# Mutating a minibinder against Cmr5

Our target was the CRISPR type III-B/RAMP module-associated protein Cmr5 from Tistrella.

Target sequence: MTTTPSLDMLRAKHAYEAVKTVTGAQLVDYKRAARQMPARVLTNGIGQALAMLMRDGADQAKPDEASKLLCCHLTRWLTDGATPHPFRLAAGEALIEQLIAGNQELFVWMQRETLAYLGWLKTFAEAGISAGEGGADEGK

Starting minibinder: MTLDQIRIGFQVLIEVGDYKAYDNLKLVAGEEFKDDPETFRQFLEIVREIDPEAAARIAAELGHN

Co-folded model of the target and the binder:
Amino acid sequence: MTTTPSLDMLRAKHAYEAVKTVTGAQLVDYKRAARQMPARVLTNGIGQALAMLMRDGADQAKPDEASKLLCCHLTRWLTDGATPHPFRLAAGEALIEQLIAGNQELFVWMQRETLAYLGWLKTFAEAGISAGEGGADEGK
Amino acid sequence: MTLDQIRIGFQVLIEVGDYKAYDNLKLVAGEEFKDDPETFRQFLEIVREIDPEAAARIAAELGHN
């Protein structure tokens, strides 16, 4: 069923719900990760950038929660079945394998789409969206 | 961030009812656009359609240029 929202509206709505899951305590680190990721993508390419994010979030000794959250948010968007993405990709570790096995069109799409979605994640995180404490006059 | 994207961001935040984030986004976007007078003017028109008092406050605080 074709929706009336633009693709950028779909990105924004999905990104809002994603950032909403970030607690107030995690928000500072999440913002840092979201600000750094575009440069990693542009410098190292999307495949290496995602692999580094996955590794940092799954580190057995010192898992980086911000990397884990950001990785989760990006991969859920890229693999979202409800959105009319031009590629149907499996999430998880298989995502990088599909990128490596895929063609130039997949690489370009994934890189552009990740950057566009990151823009919304960063925008909403900067606007103070989080799962945690509301802006009540009585602080929590 | 473009003016079209800021309209989308406002629309999302109003639709879900997150008015604290909506107020914060107005300030974030205002700071970004303040050094481009035409873009800033168009941004204020977008805000004015939704919240004229907010547009007036942003203009007073950031529109000194």

Every structure and binding outcome here was predicted by computer, not measured.

## 1. Valine in place of Gly9

We began in the binder's first helix, with valine in place of Gly9, which only grazed the target's Trp120 and Phe124. When we examined predicted binding, the result was a large loss relative to the starting design, our parent sequence.

No reliable complex emerged. Valine's branched side chain may have been too bulky so close to those aromatic rings.

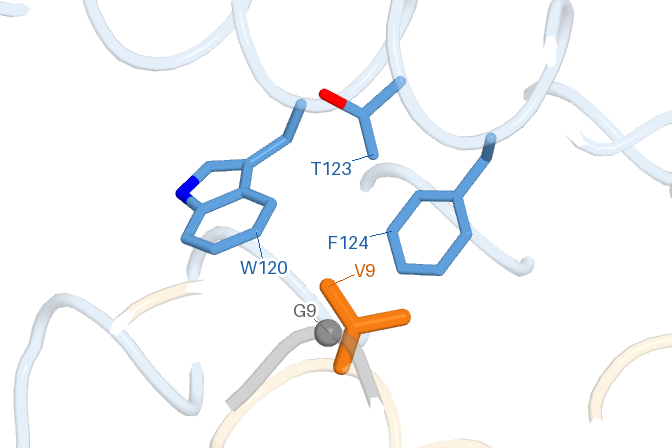
Valine (orange) in place of binder Gly9 (gray), with target Trp120, Thr123 and Phe124 (blue). Dashes in these pictures mark polar contacts in a single prediction; the text follows the consensus of the predictions, so the two can differ.

## 2. Tyrosine in place of Asp18

Next came tyrosine in place of Asp18, a binder loop residue that lay against the target's Tyr16 and hydrogen-bonded to it. With this mutation present, modelled binding appeared greatly diminished.

The binder could not be placed with confidence. Perhaps a large ring could not reproduce the short carboxylate's polar contact.

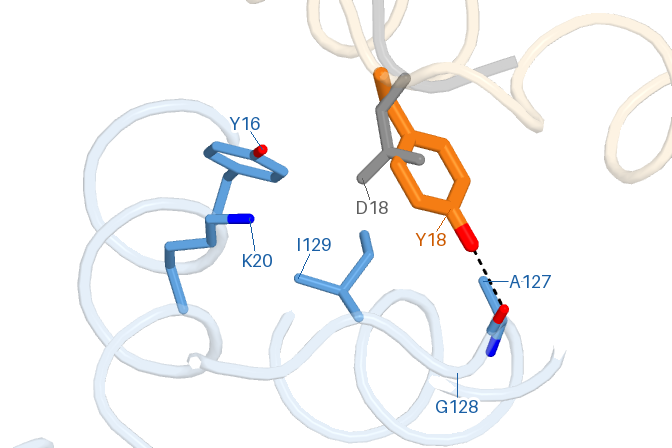
Tyrosine in place of binder Asp18, with target Tyr16, Lys20 and Ala127.

## 3. Phenylalanine in place of Ile8, valine in place of Gln11

In the binder's first helix, Ile8 touched target Asp8, Met9 and Trp120, while Gln11 leaned on that same methionine. Introduced together, phenylalanine at 8 and valine at 11 produced a large loss in predicted binding.

No dependable binding mode was found. The ring may have crowded the site, but neither mutation could be blamed alone.

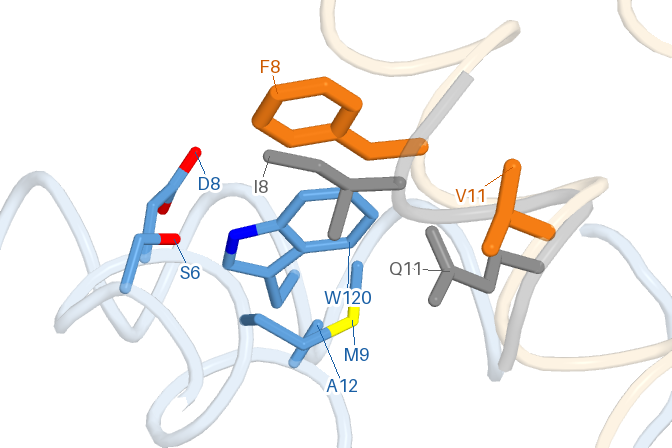
Phenylalanine and valine in place of binder Ile8 and Gln11, with target Asp8, Met9 and Trp120.

## 4. Arginine in place of Ile8

Here we assessed arginine in place of binder Ile8, beside the target's Asp8, Met9 and Trp120. Computed binding was weaker than that of the parent sequence.

Arginine formed a salt bridge with target Asp8 and kept Trp120, but let go of Met9. Elsewhere, binder Val12 gained target Phe124, and binder Met1 lost target Thr123. The charge pair apparently did not repay the lost hydrophobic packing.

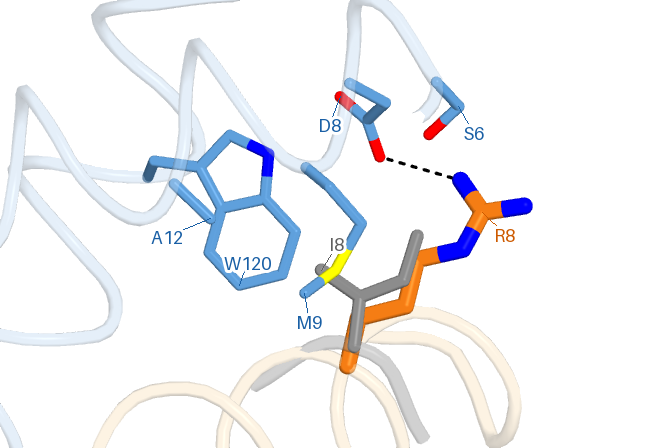
Arginine in place of binder Ile8, with target Asp8, Met9 and Trp120.

## 5. Alanine in place of Gly9

What about alanine in place of binder Gly9, which skimmed target Trp120 and Phe124? The prediction for this mutant was a gain in binding over the parent sequence.

The methyl group rested on target Phe124, as did binder Val12, and binder Leu25 met target Thr123. There was probably room for a methyl but not for valine, and alanine also favors a helix more than glycine or valine does. This mutant became the parent sequence.

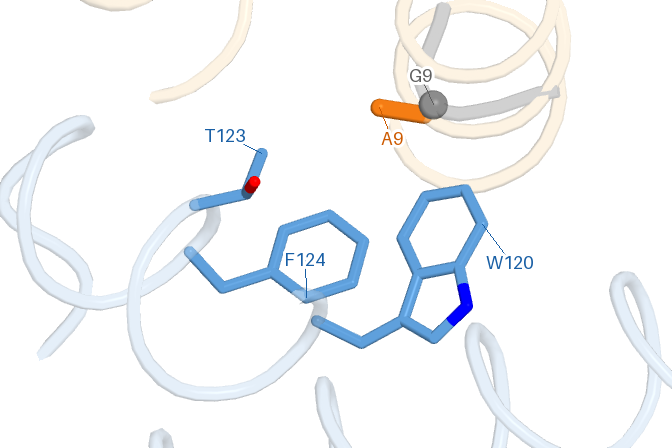
Alanine in place of binder Gly9, with target Trp120, Thr123 and Phe124.

## 6. Glutamate in place of Asp18, phenylalanine in place of Leu25

Binder Asp18 hydrogen-bonded to target Tyr16, and Leu25, in the binder's second helix, sat against target Thr123 and Ala127. With glutamate and phenylalanine in their respective places, predicted binding appeared sharply reduced.

Both kept the old contacts, and glutamate added a salt bridge to target Lys20, though binder Val28 lost target Glu126. These contacts hardly explained so large a drop, and the mutations' effects could not be separated.

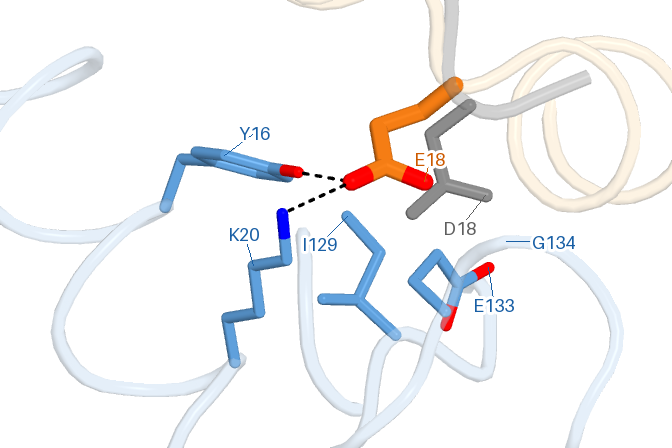
Glutamate in place of binder Asp18, with target Tyr16, Lys20 and Ile129.

## 7. Tyrosine in place of Leu25, leucine in place of Glu61

Tyrosine replaced binder Leu25, which touched target Thr123 and Ala127, and leucine replaced Glu61, which made no lasting target contact from the binder's fourth helix. In the parent sequence, the pair produced a loss in modelled binding.

Tyrosine kept the same partners, and Leu61 found none. Binder Ala9 traded target Phe124 for Trp120, which binder Met1 also reached, and binder Gln5 hydrogen-bonded to target Asp8. A ring at 25 may have shifted the fit, though neither aromatic residue was tried alone.

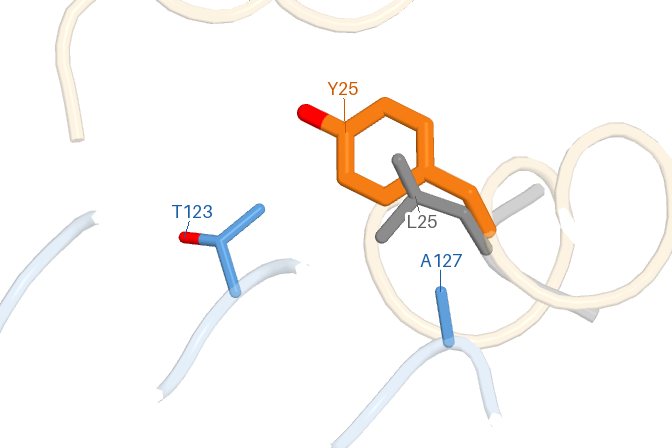
Tyrosine in place of binder Leu25, with target Thr123 and Ala127.

## 8. Valine in place of Ile8, tyrosine in place of Asn24

Binder Ile8 rested on target Met9 and Trp120, while Asn24, in the binder's second helix, hydrogen-bonded to the backbone of target Ala127. We assessed the mutant with valine at 8 and tyrosine at 24, and its predicted binding was far weaker than the parent's.

Valine retained isoleucine's partners. Tyrosine still touched Ala127 but lacked the hydrogen bond, and binder Val28 lost target Glu126. The missing bond was a plausible cause, although the shorter valine could also have contributed.

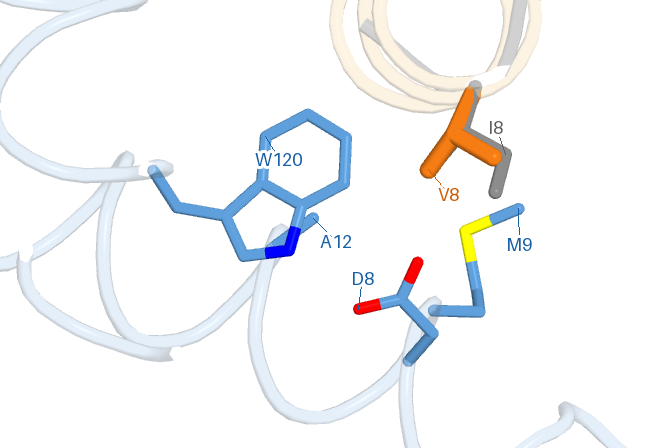
Valine in place of binder Ile8, with target Asp8, Met9 and Trp120.

## 9. Arginine in place of Lys20

Lys20, in the binder's second helix, merely brushed target Gly135, Ala136 and Asp137. We examined arginine in its place, and computed binding came out level with the parent sequence, which was retained.

Arginine only grazed target Glu133. One positive charge seemed as good as another beside the target's tail.

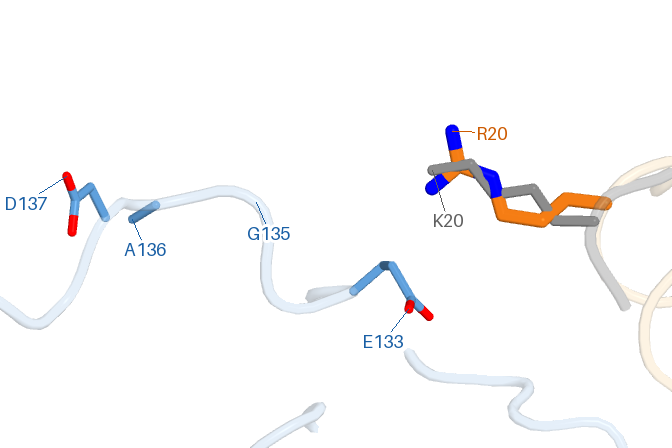
Arginine in place of binder Lys20, with target Glu133, Gly135, Ala136 and Asp137.

## 10. Methionine in place of Ala21, isoleucine in place of Val28

Along the same helix, binder Ala21 touched target Ile129, and binder Val28 touched target Glu126. In the presence of methionine at 21 and isoleucine at 28, predicted binding appeared enhanced.

Methionine lay across target Tyr16, Ala127 and Gly128, while isoleucine stayed with Glu126. The long, flexible methionine may have filled space between the target's helices, but the credit belonged to the pair. Both were carried forward.

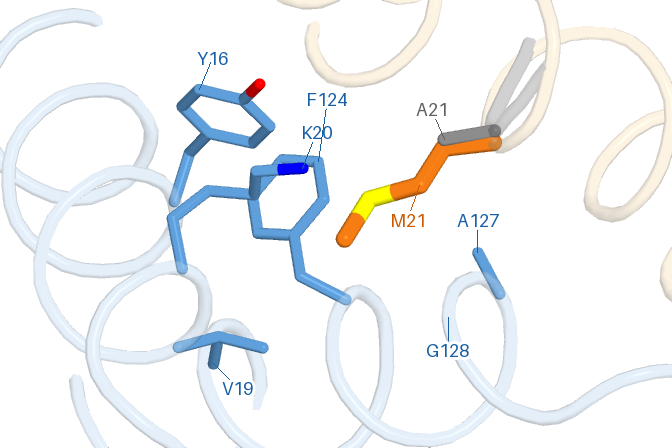
Methionine in place of binder Ala21, with the old binder laid onto the new pose, beside target Tyr16, Ala127 and Gly128.

## 11. Alanine in place of Val12

Back in the first helix, binder Val12 nestled among target Ala12, Lys13, Tyr16 and Phe124. Introduced there, alanine produced a large loss in expected binding.

No trustworthy arrangement of the chains emerged. Trimming valine probably left a hollow in the hydrophobic center of the interface.

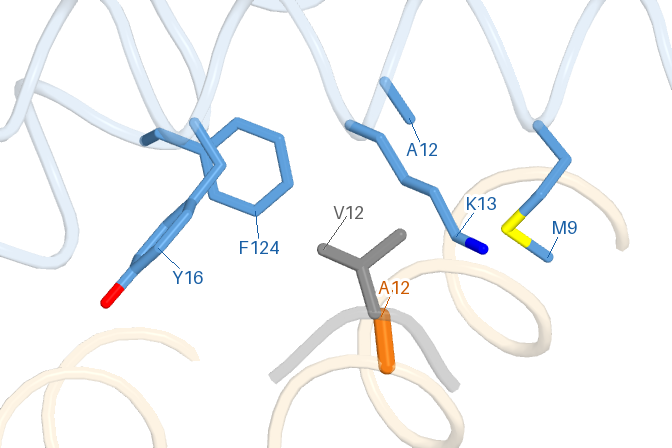
Alanine in place of binder Val12, laid onto the earlier design's pose, with target Ala12, Lys13, Tyr16 and Phe124.

## 12. Tyrosine in place of Val16

The binder's Val16, at the end of that helix, leaned on the target's Tyr16. We assessed tyrosine in its place, and modelled binding was stronger than that of the parent sequence.

The new ring kept that contact and extended to target Glu17, forming a hydrogen bond. Tyrosine likely suited this spot by offering a ring to an aromatic neighbor and a hydroxyl to an acidic one. It joined the parent sequence.

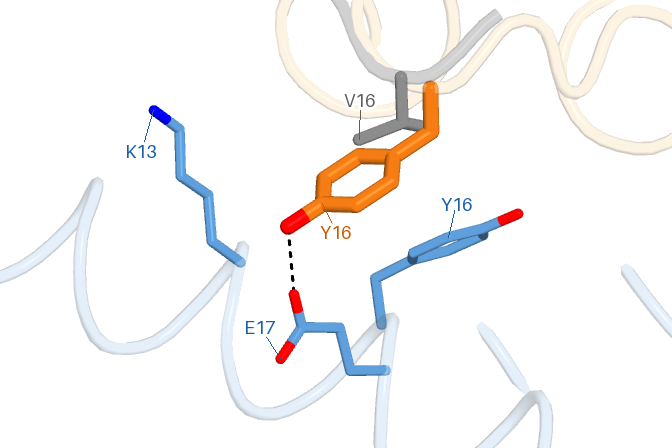
Tyrosine in place of binder Val16, with target Lys13, Tyr16 and Glu17.

## 13. Serine in place of Thr2

Thr2, in the binder's opening loop, had no persistent target contact. With serine in its place, the predicted result for binding was parity with the parent sequence.

Serine found no partner either, so the missing methyl probably mattered little. It was not kept.

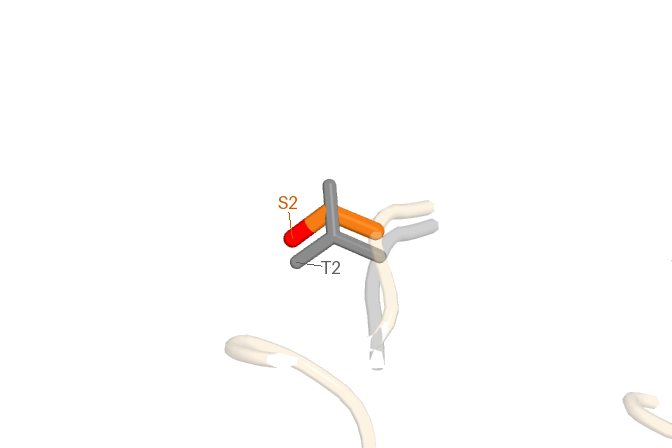
Serine in place of binder Thr2, with no target residue close enough to draw.

## 14. Serine in place of Thr2, lysine in place of Arg48

Serine at 2 returned alongside lysine in place of Arg48, in the binder's third helix. Neither original residue engaged the target consistently. With both mutations present, computed binding appeared essentially unaffected.

These conservative swaps stayed off the interface, which presumably explained the result. Neither was adopted.

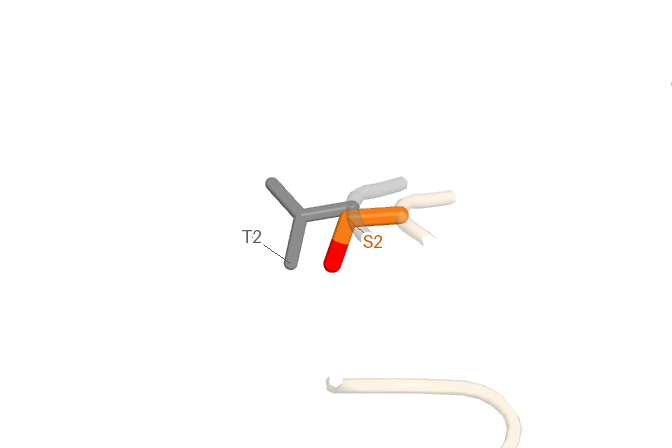
Serine in place of binder Thr2 in the double mutant, with no target residue near enough to show.

## 15. Tryptophan in place of Asp18

By now, binder Asp18 had a salt bridge to target Lys20 as well as its packing and hydrogen bond with target Tyr16. Put in its place, tryptophan produced a severe loss in predicted binding.

As with tyrosine here, no credible complex formed. This loop position seemed to need a compact, acidic side chain, and tryptophan was neither.

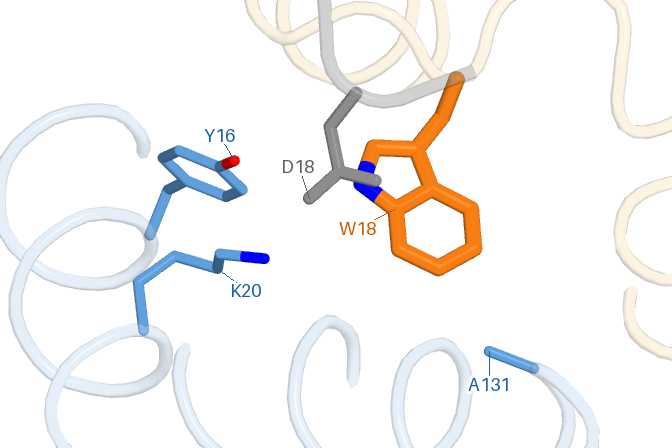
Tryptophan in place of binder Asp18, laid onto the earlier design's pose, with target Tyr16, Lys20 and Ala131.

## 16. Glutamine in place of Met1

Binder Met1 made only glancing contact with target Thr123. We assessed glutamine in its place, and predicted binding was on par with the parent sequence.

Glutamine lay against Thr123 and hydrogen-bonded to it, but at a chain end such a bond may merely have replaced one to water. The parent stayed unchanged.

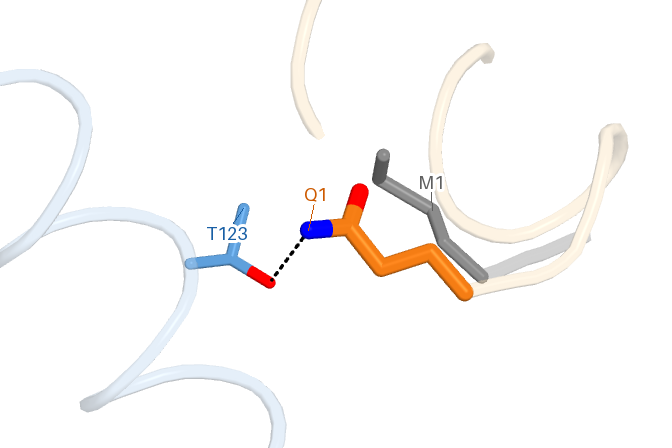
Glutamine in place of binder Met1, with target Thr123.

## What the predictions favored

The best design was mutant 12, carrying Ala9, Tyr16, Met21 and Ile28. Its interface was confidently modelled, and its predicted binding was far better than the starting design's.

Best sequence: MTLDQIRIAFQVLIEYGDYKMYDNLKLIAGEEFKDDPETFRQFLEIVREIDPEAAARIAAELGHN

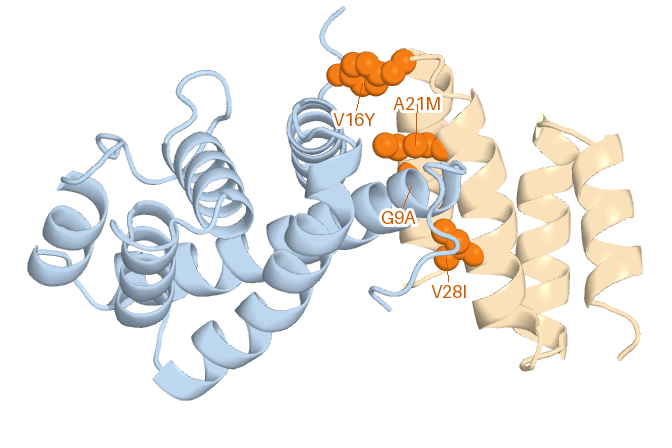
The whole final complex, with the target pale blue, the binder pale orange and side chains that differ from the start as orange spheres.

So what did Cmr5 want? On the binder's first helix, the predictions favored closely fitted hydrophobic side chains: isoleucine at 8 against target Met9 and Trp120, alanine at 9 against target Phe124, and valine at 12 against target Tyr16 and Phe124. They also favored tyrosine at 16, reaching target Glu17. Binder Leu13 added packing and binder Glu15 a salt bridge to target Lys13, though neither was varied.

Further along the binder, they favored aspartate at 18, facing target Tyr16 and Lys20, and methionine at 21 together with isoleucine at 28. Binder Asn24, bonded to the backbone of target Ala127 and Ser130, and binder Leu25 looked worth keeping, although they were changed only in double mutants.

The predictions argued against valine at binder position 9, arginine at 8, alanine at 12 and large rings at 18, and less certainly against rings at 8, 24 and 25. Mild changes at the periphery made little difference, and an extra salt bridge or hydrogen bond was no guarantee of better predicted binding.